Side-chain changes in a minibinder against TcpC

The binding site on conjugative transposon protein TcpC, from Eubacteriales, poses a problem of mixed chemistry. Aromatic and aliphatic side chains lie among charged groups and stretches of loop backbone, so a binder has to cover nonpolar surface while finding partners for the polar atoms it takes out of water. Every structure and outcome here is computed, and none rests on a measured affinity.

The target sequence, which may be one domain of the protein, is: MLRRYKNFTAIDTHTVHEKEIIQLRLNDTNGIENFVKNFAKAYYSWDTSKEAIEARTTEISKYLTKELQDLNSDTIRTDIPNSATVTNVLVWNVKQSGTDDFTVAYEVDQQVKEGEQTQAVIENYTVTVHVDKGGAMVITQNPTLVLHKDDNWKIVE

The starting design, a 91-residue minibinder, is: SRERRRRLLEESLEIMRVASYRKYRVPYHFFRLVEKYLERLIESGGEGIKLLREAYENVVQIVEVANYRKLPVEVFERVVRLLERVIRESQ

This is the structural model for those sequences.
């Protein structure tokens, strides 16, 4: 259902100054894309040792507001029956959703291991990224899963 | 705030809807997020607290069963219905 595309903000420019603003926005989009890719590589990978859980918690915290750090603390347990590794992250939409806020849509490809079975899982998410005046980025809403209605888009177990 | 309350409800509902559809594709930590969202909603004391407590109890069962993939789909669907009611009754 969701299409891959890159979309630049609706800043409309017809002057040299306005063209410079568009170029800055394009550079910001690349930075936002990389920020989300790096977040997703950590967020959607997990292993069940205490060391792996702590390392993941530390890494994802670099991308999150303090509130989201708290919400995401201890969300992985040592007795979960699977582990996952991100094999690819594809950002397919970056859309300005507020003055300094961007909604980012991305695909995550995972290998999920449970016992002797390994399964490829592909799923789509969105996050909201805030970019301050200094260019610092932070995720301000936890990822939301993209729901696909059954209209020739069934998810096979 | 009211907007934040609505956001937590909608995010919880979305996760549980996806889980009722394809639970093996929902990472475990999203169910932990729902548990925490519902705790915060209950602590705030807003509308629908009885329904929220019931939804919370069901989510705790999901989180406590390490292999949630073996749970019947009705467990997830019940949480969806409870959260849908909270949203309807809060409008």

All changes are made in the binder. Each variant is built on and compared with the working design, meaning the best one so far.

1. How should the Ile15Val variant, changed in helix 1, rank against the working design in predicted binding? Result: Below it. Isoleucine only grazes target Leu145, and valine, one carbon smaller, does the same. Elsewhere, binder Leu33 gains contact with target Thr75, while binder Arg25 loses a hydrogen bond to the backbone of target Val156. The effect may be indirect, since the contacts at position 15 do not explain it. Ile15 stays.

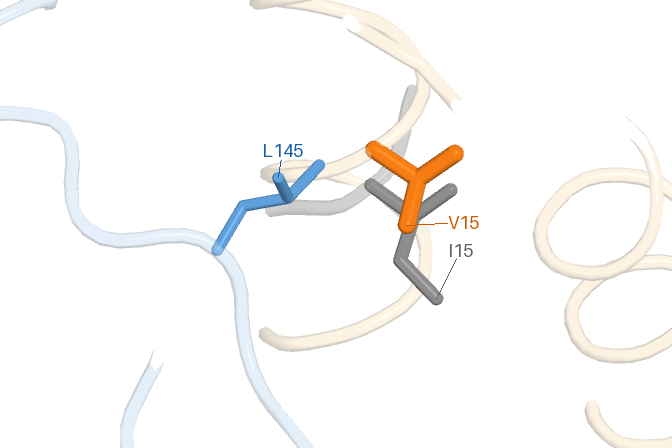
Ile15Val beside target Leu145, with the old side chain in gray, the new one in orange and target residues in blue, as in all the close-ups. In every panel, a dashed line is a polar contact in that particular model; some don't hold up in repeat predictions, and the text doesn't count them.

2. State how Ala66Pro, in the loop after helix 3, alters the modelled interaction. Result: The interaction is greatly enhanced. Both residues rest against target Asp79, and the only new contact is a distant one, between binder Glu11 and target Thr144. Proline restricts the backbone, so it may hold the loop in a shape that suits the target, though the contacts alone do not account for so large a gain. Pro66 enters the working design.

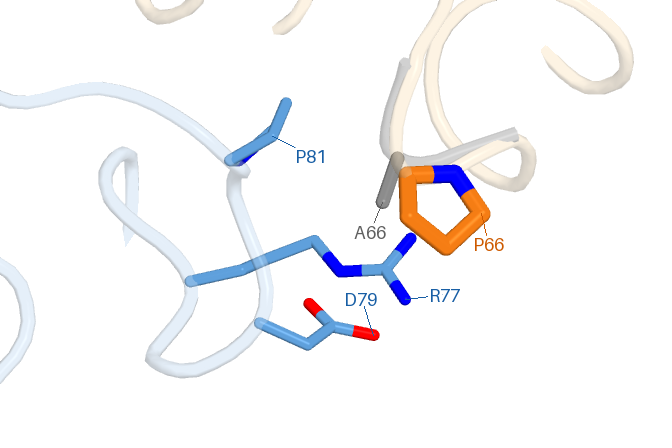
Ala66Pro with target Arg77, Asp79 and Pro81.

3. State whether Arg22Val, in the loop after helix 1, together with Leu33Tyr, in helix 2, is favourable for predicted binding. Result: Strongly unfavourable. Arg22 forms a salt bridge with target Glu123, and Leu33 sits against target Leu71 and Asn142. The variant cannot be placed on the target with confidence, so its contacts are unknown. Valine cannot keep the charge pair and tyrosine may be too bulky for the leucine's space, but either change could be responsible. Both are discarded.

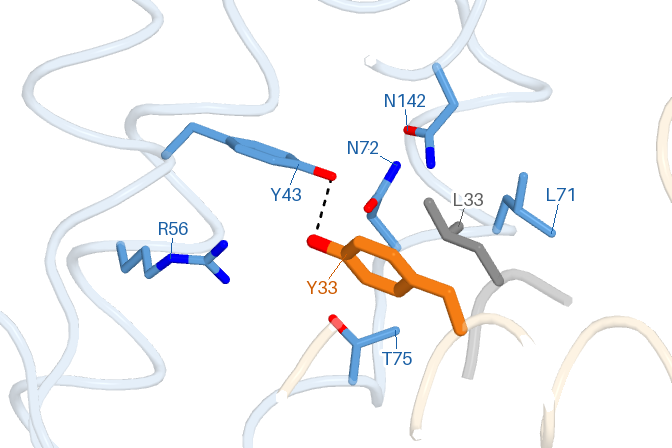
Leu33Tyr with target residues including Tyr43, Leu71, Asn72, Thr75 and Asn142.

4. Is Arg32Tyr, in helix 2, expected to make the binder stick better? Result: No, predicted binding is much worse. Arginine holds target Asp74 through a salt bridge and a hydrogen bond to its backbone, and also touches target Thr75. Tyrosine keeps Thr75 and reaches target Arg77 and Ile80, but gives up Asp74, while binder Pro27, Tyr28 and Leu33 all swap partners. The added packing seems a poor substitute for a positive charge facing the aspartate. Arg32 stays.

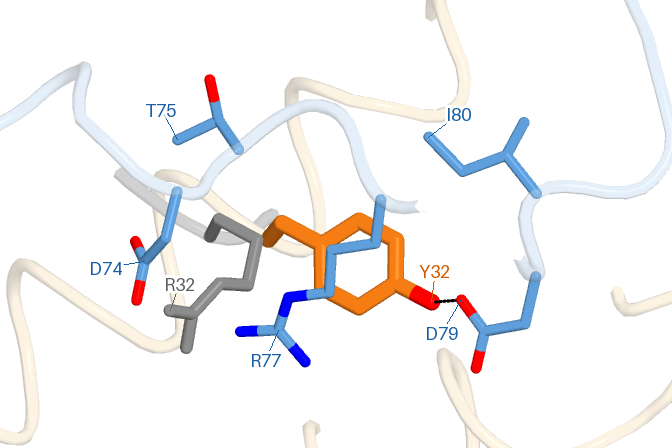
Arg32Tyr with target Asp74, Thr75, Arg77, Asp79 and Ile80.

5. What does Glu14His, in helix 1, do to predicted binding? Result: Nothing notable; it holds steady. Glutamate makes only glancing contact with target Thr144 and Leu145. Histidine settles against Thr144 and hydrogen-bonds to the Leu145 backbone, and binder Tyr37 gains contact with target Leu71. New contacts need not bring a net gain, perhaps because polar groups must shed water to make them. The change is not kept.

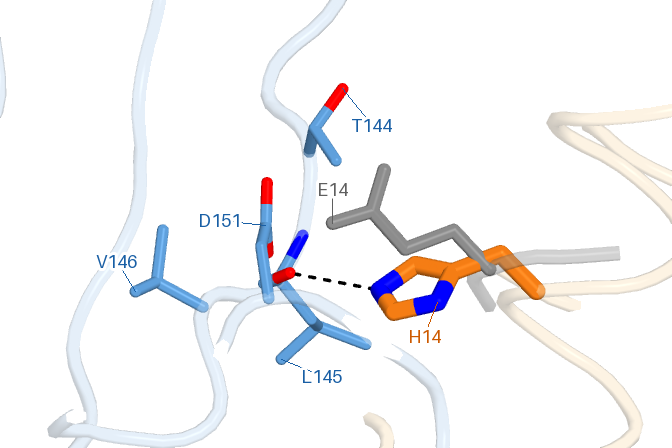
Glu14His with target Thr144, Leu145, Val146 and Asp151.

6. Is Phe30Val with Leu33Val, both in helix 2, predicted to be deleterious? Result: Yes, severely. Phe30 occupies a largely nonpolar patch formed by target Tyr43, Tyr44, Tyr125, Pro143 and Leu145, while Leu33 meets target Leu71 and Asn142. With both shortened, no reliable bound arrangement emerges. Two valines probably leave this surface underfilled, and their branching near the backbone also suits a helix less well. Their separate effects are unknown, and neither is kept.

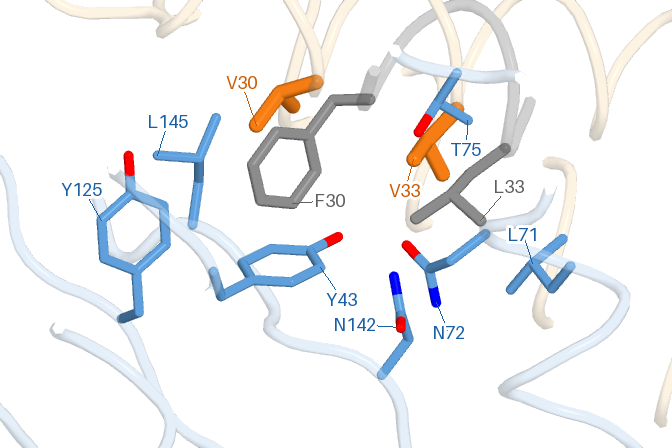
Phe30Val and Leu33Val with target residues including Tyr43, Leu71, Tyr125, Asn142 and Leu145.

7. Where should the Tyr28His variant, changed in helix 2, rank in predicted binding? Result: Far below the working design. Tyrosine lies across target Thr75, Arg77 and Ile80, whereas histidine only brushes the last two. A smaller, more polar ring seems unable to cover this loop, and new hydrogen bonds elsewhere, including one from binder Lys36 to target Ser73, do not make up the difference. Tyr28 stays.

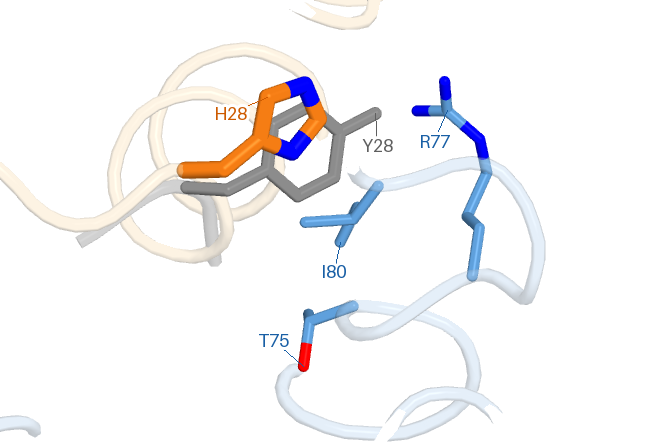
Tyr28His with target Thr75, Arg77 and Ile80.

8. State how Val63Pro, in helix 3, alters the modelled interaction. Result: The interaction is diminished. The Val63 backbone hydrogen-bonds to target Arg77, but proline has no lasting contact, and the binder shifts on the target. Binder Arg32 loses its hydrogen bond to the target Asp74 backbone and comes close to the like-charged Arg77. Proline probably distorts the helix here, a cost it need not carry in the loop at position 66. Val63 stays.

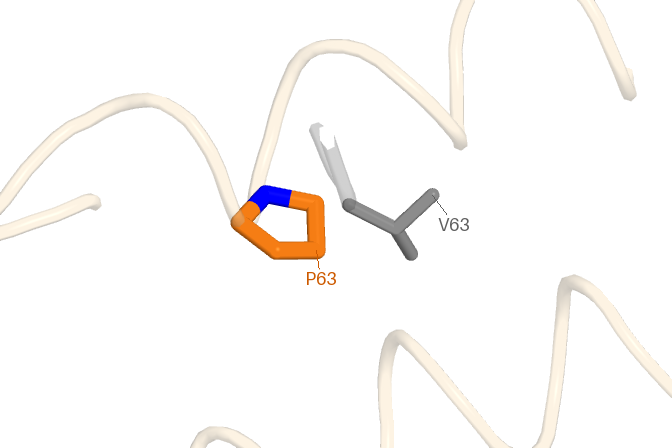
Val63Pro, with no target residue near enough to be drawn.

9. State whether Glu14Asn, in helix 1, is favourable for predicted binding. Result: Favourable. In place of glutamate's slight contact with target Thr144 and Leu145, asparagine hydrogen-bonds to the Leu145 backbone. Histidine makes such a bond in variant 5 without benefit, so the bond cannot be the whole explanation. A compact, neutral amide may simply make it at lower cost. Asn14 enters the working design.

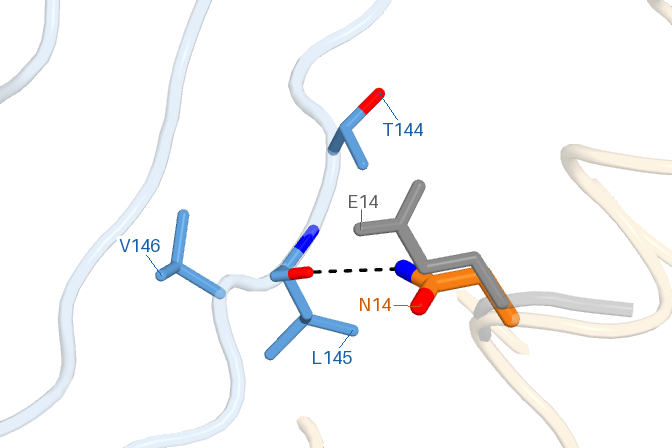
Glu14Asn with target Thr144, Leu145 and Val146.

10. Should Ile15Val, in helix 1, with His29Phe, in helix 2, make the binder stick better? Result: Yes, predicted binding improves. Position 15 loses its faint contact with target Leu145. His29 meets target Tyr43, Trp46, Thr75 and Ile76; phenylalanine keeps the first three and trades Ile76 for Tyr44, while binder Phe30 lets go of both tyrosines. A nonpolar ring plausibly suits this aromatic cluster. Ile15Val alone is unfavourable in an earlier design, but His29Phe is never tried alone, so the credit stays with the pair. Both enter the working design.

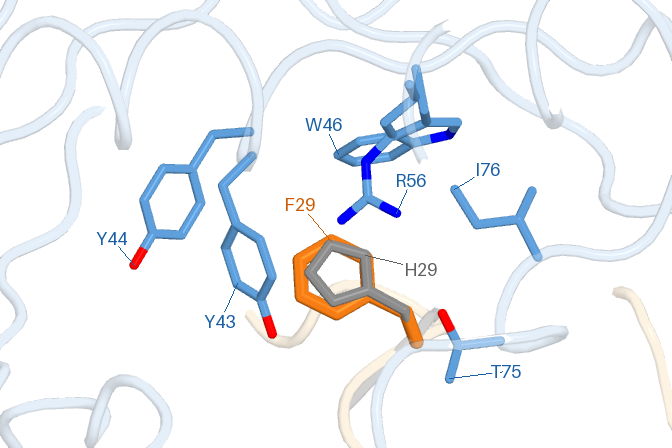
His29Phe with target Tyr43, Tyr44, Trp46, Arg56, Thr75 and Ile76.

11. What does Asn14Arg, in helix 1, with Phe29Val, in helix 2, do to predicted binding? Result: It weakens it greatly. Arginine preserves the hydrogen bond to the target Leu145 backbone and adds contact with Thr144. Valine touches target Trp46 and Ile76 but abandons Tyr43, Tyr44 and Thr75, and binder Arg32 loses its salt bridge with target Asp74. An underfilled aromatic cluster is a plausible cause, although the long, charged arginine may also contribute. Neither change is kept.

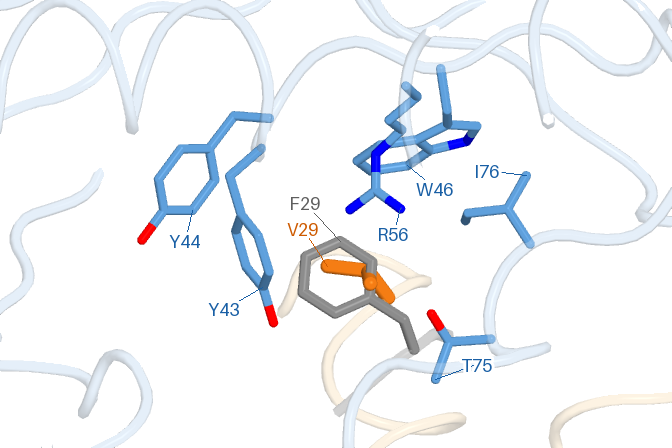
Phe29Val with target Tyr43, Tyr44, Trp46, Arg56, Thr75 and Ile76.

12. Is Arg69Gln, in the loop after helix 3, predicted to be deleterious? Result: No, it is neutral. The salt bridge with target Glu114 dwindles to a marginal contact. This charge pair appears to contribute little, as is common when water competes for both partners. With nothing gained, Arg69 stays.

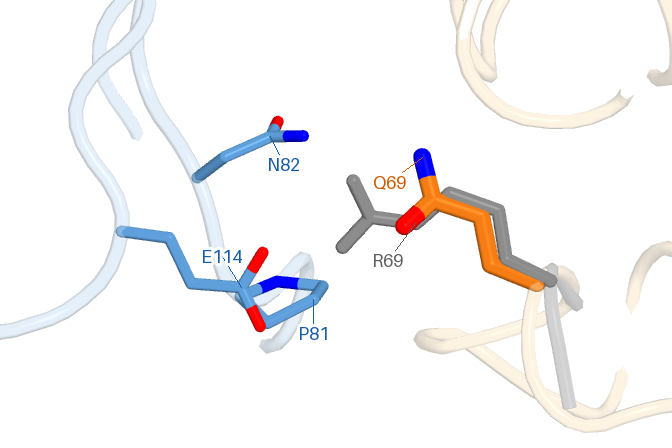
Arg69Gln with target Pro81, Asn82 and Glu114.

13. How should the variant with Phe29Pro and Phe30His, both in helix 2, rank in predicted binding? Result: Below the working design. Proline retains target Tyr43 and Trp46, gains Ile76, and loses Tyr44 and Thr75. Histidine keeps Phe30's contacts with target Tyr125, Pro143 and Leu145 and adds a hydrogen bond to Tyr44. Farther along, binder Lys36 loses its bond to the target Asp70 backbone. Less nonpolar bulk or an altered helix start could explain the decline, which cannot be assigned to one change. Both phenylalanines stay.

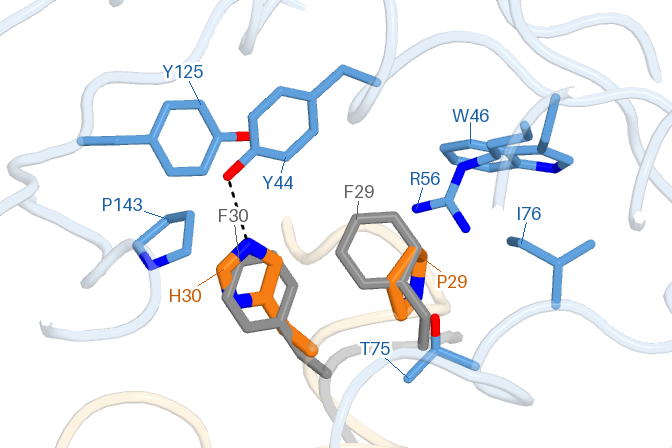
Phe29Pro and Phe30His with target residues including Tyr44, Trp46, Ile76, Tyr125 and Pro143.

14. State how Arg4His, in helix 1, with Tyr24Asp, in the following loop, alters the modelled interaction. Result: It leaves the interaction essentially unaltered. Arg4's salt bridge with target Glu67 becomes a passing contact, and aspartate loses the slight hold that Tyr24 has on target Gln119. Both positions appear peripheral, unless their effects cancel. Neither change is kept.

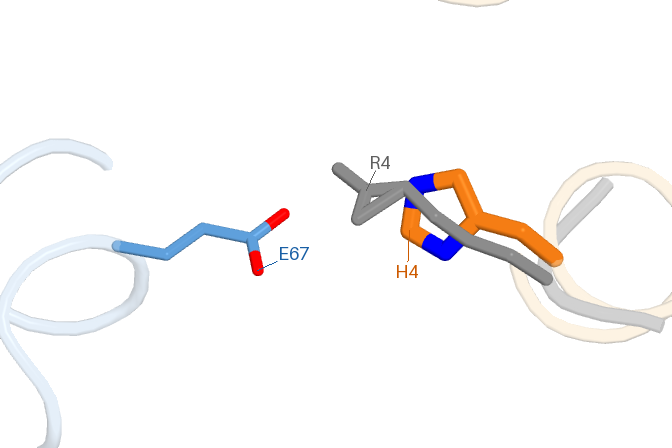
Arg4His beside target Glu67.

15. State whether Glu64Arg, in helix 3, is favourable for predicted binding. Result: Unfavourable. Glutamate forms a salt bridge with target Arg77, while the new arginine finds no stable partner. Nearby, binder Pro66 and Asn67 lose contact with target Asp79 and Pro81, respectively. Turning an attraction into a likely repulsion may loosen this whole stretch. Glu64 stays.

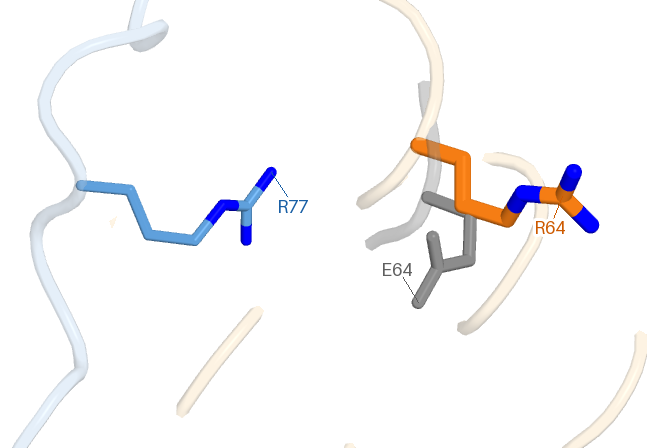
Glu64Arg beside target Arg77.

16. Is Lys36Ser, in helix 2, expected to make the binder stick better? Result: No, predicted binding is much worse. Lysine lies along target Leu71 and hydrogen-bonds to the backbone of Asp70, Leu71 and Ser73. Serine keeps only the Leu71 bond, and binder Arg32 loses its bond to the target Asp74 backbone. Lysine's reach and charged amine probably suit the carbonyl oxygens at the end of this target helix, which a short hydroxyl cannot span. Lys36 stays.

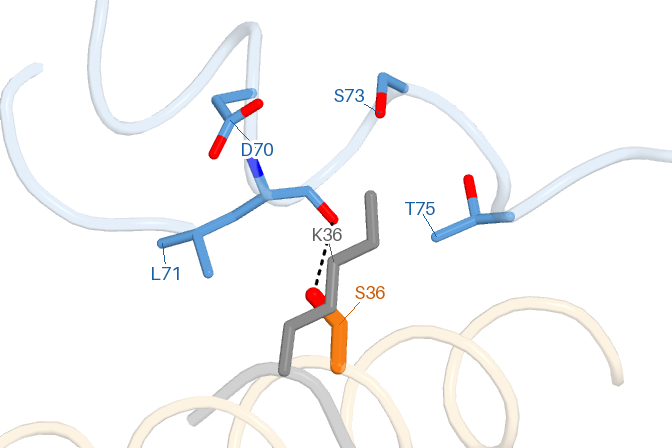
Lys36Ser with target Asp70, Leu71, Ser73 and Thr75.

17. What does Arg4Asn, in helix 1, with Tyr24Phe, in the following loop, do to predicted binding? Result: Nothing notable; it stays about level. Asparagine gives up the salt bridge with target Glu67, while phenylalanine sits more closely against target Gln119 than tyrosine does. Contacts elsewhere show both gains and losses. As in variant 14, these positions seem tolerant. Neither change is kept.

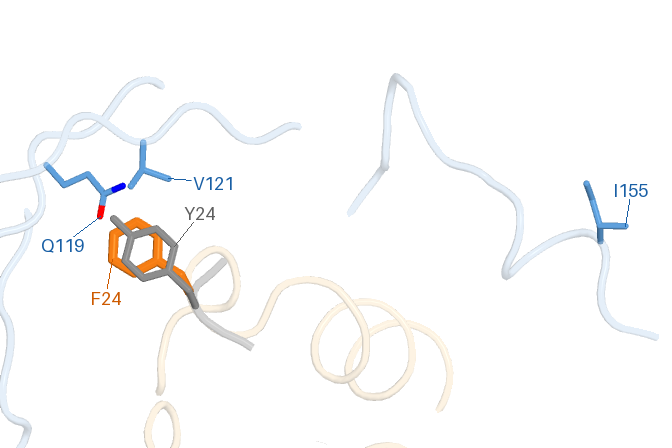
Tyr24Phe with target Gln119, Val121 and Ile155.

The best design overall is variant 10, carrying Glu14Asn, Ile15Val, His29Phe and Ala66Pro. Its predicted binding is far better than that of the starting design, and its interface is modelled with confidence.

Its sequence is: SRERRRRLLEESLNVMRVASYRKYRVPYFFFRLVEKYLERLIESGGEGIKLLREAYENVVQIVEVPNYRKLPVEVFERVVRLLERVIRESQ

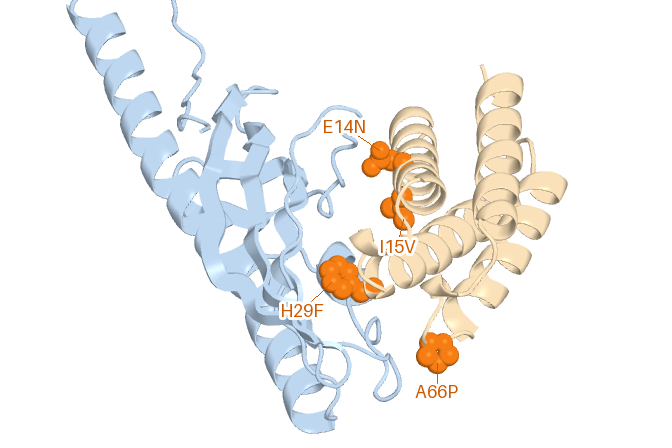
The final complex, with the target in pale blue, the binder in pale orange and the side chains that differ from the start as orange spheres.

What does this target want from a binder? The predictions favour an interface carried by helix 2. Tyrosine at binder position 28 covers target Arg77 and Ile80, arginine at 32 pairs with target Asp74, and lysine at 36 reaches the backbone of target Asp70, Leu71 and Ser73. Paired changes also suggest keeping large nonpolar side chains: phenylalanine at 29 against target Tyr43, Tyr44 and Trp46, phenylalanine at 30 against target Tyr125, Pro143 and Leu145, and leucine at 33 against target Leu71.

Around that core, the predictions favour a small amide at binder position 14 for the target Leu145 backbone, an acid at 64 facing target Arg77, and proline in the loop at 66. Positions 4, 24 and 69 appear to leave room for choice. The predictions argue against shrinking the side chains of helix 2, removing the charge at 32, placing a positive charge at 64, or putting proline into helix 3 at 63.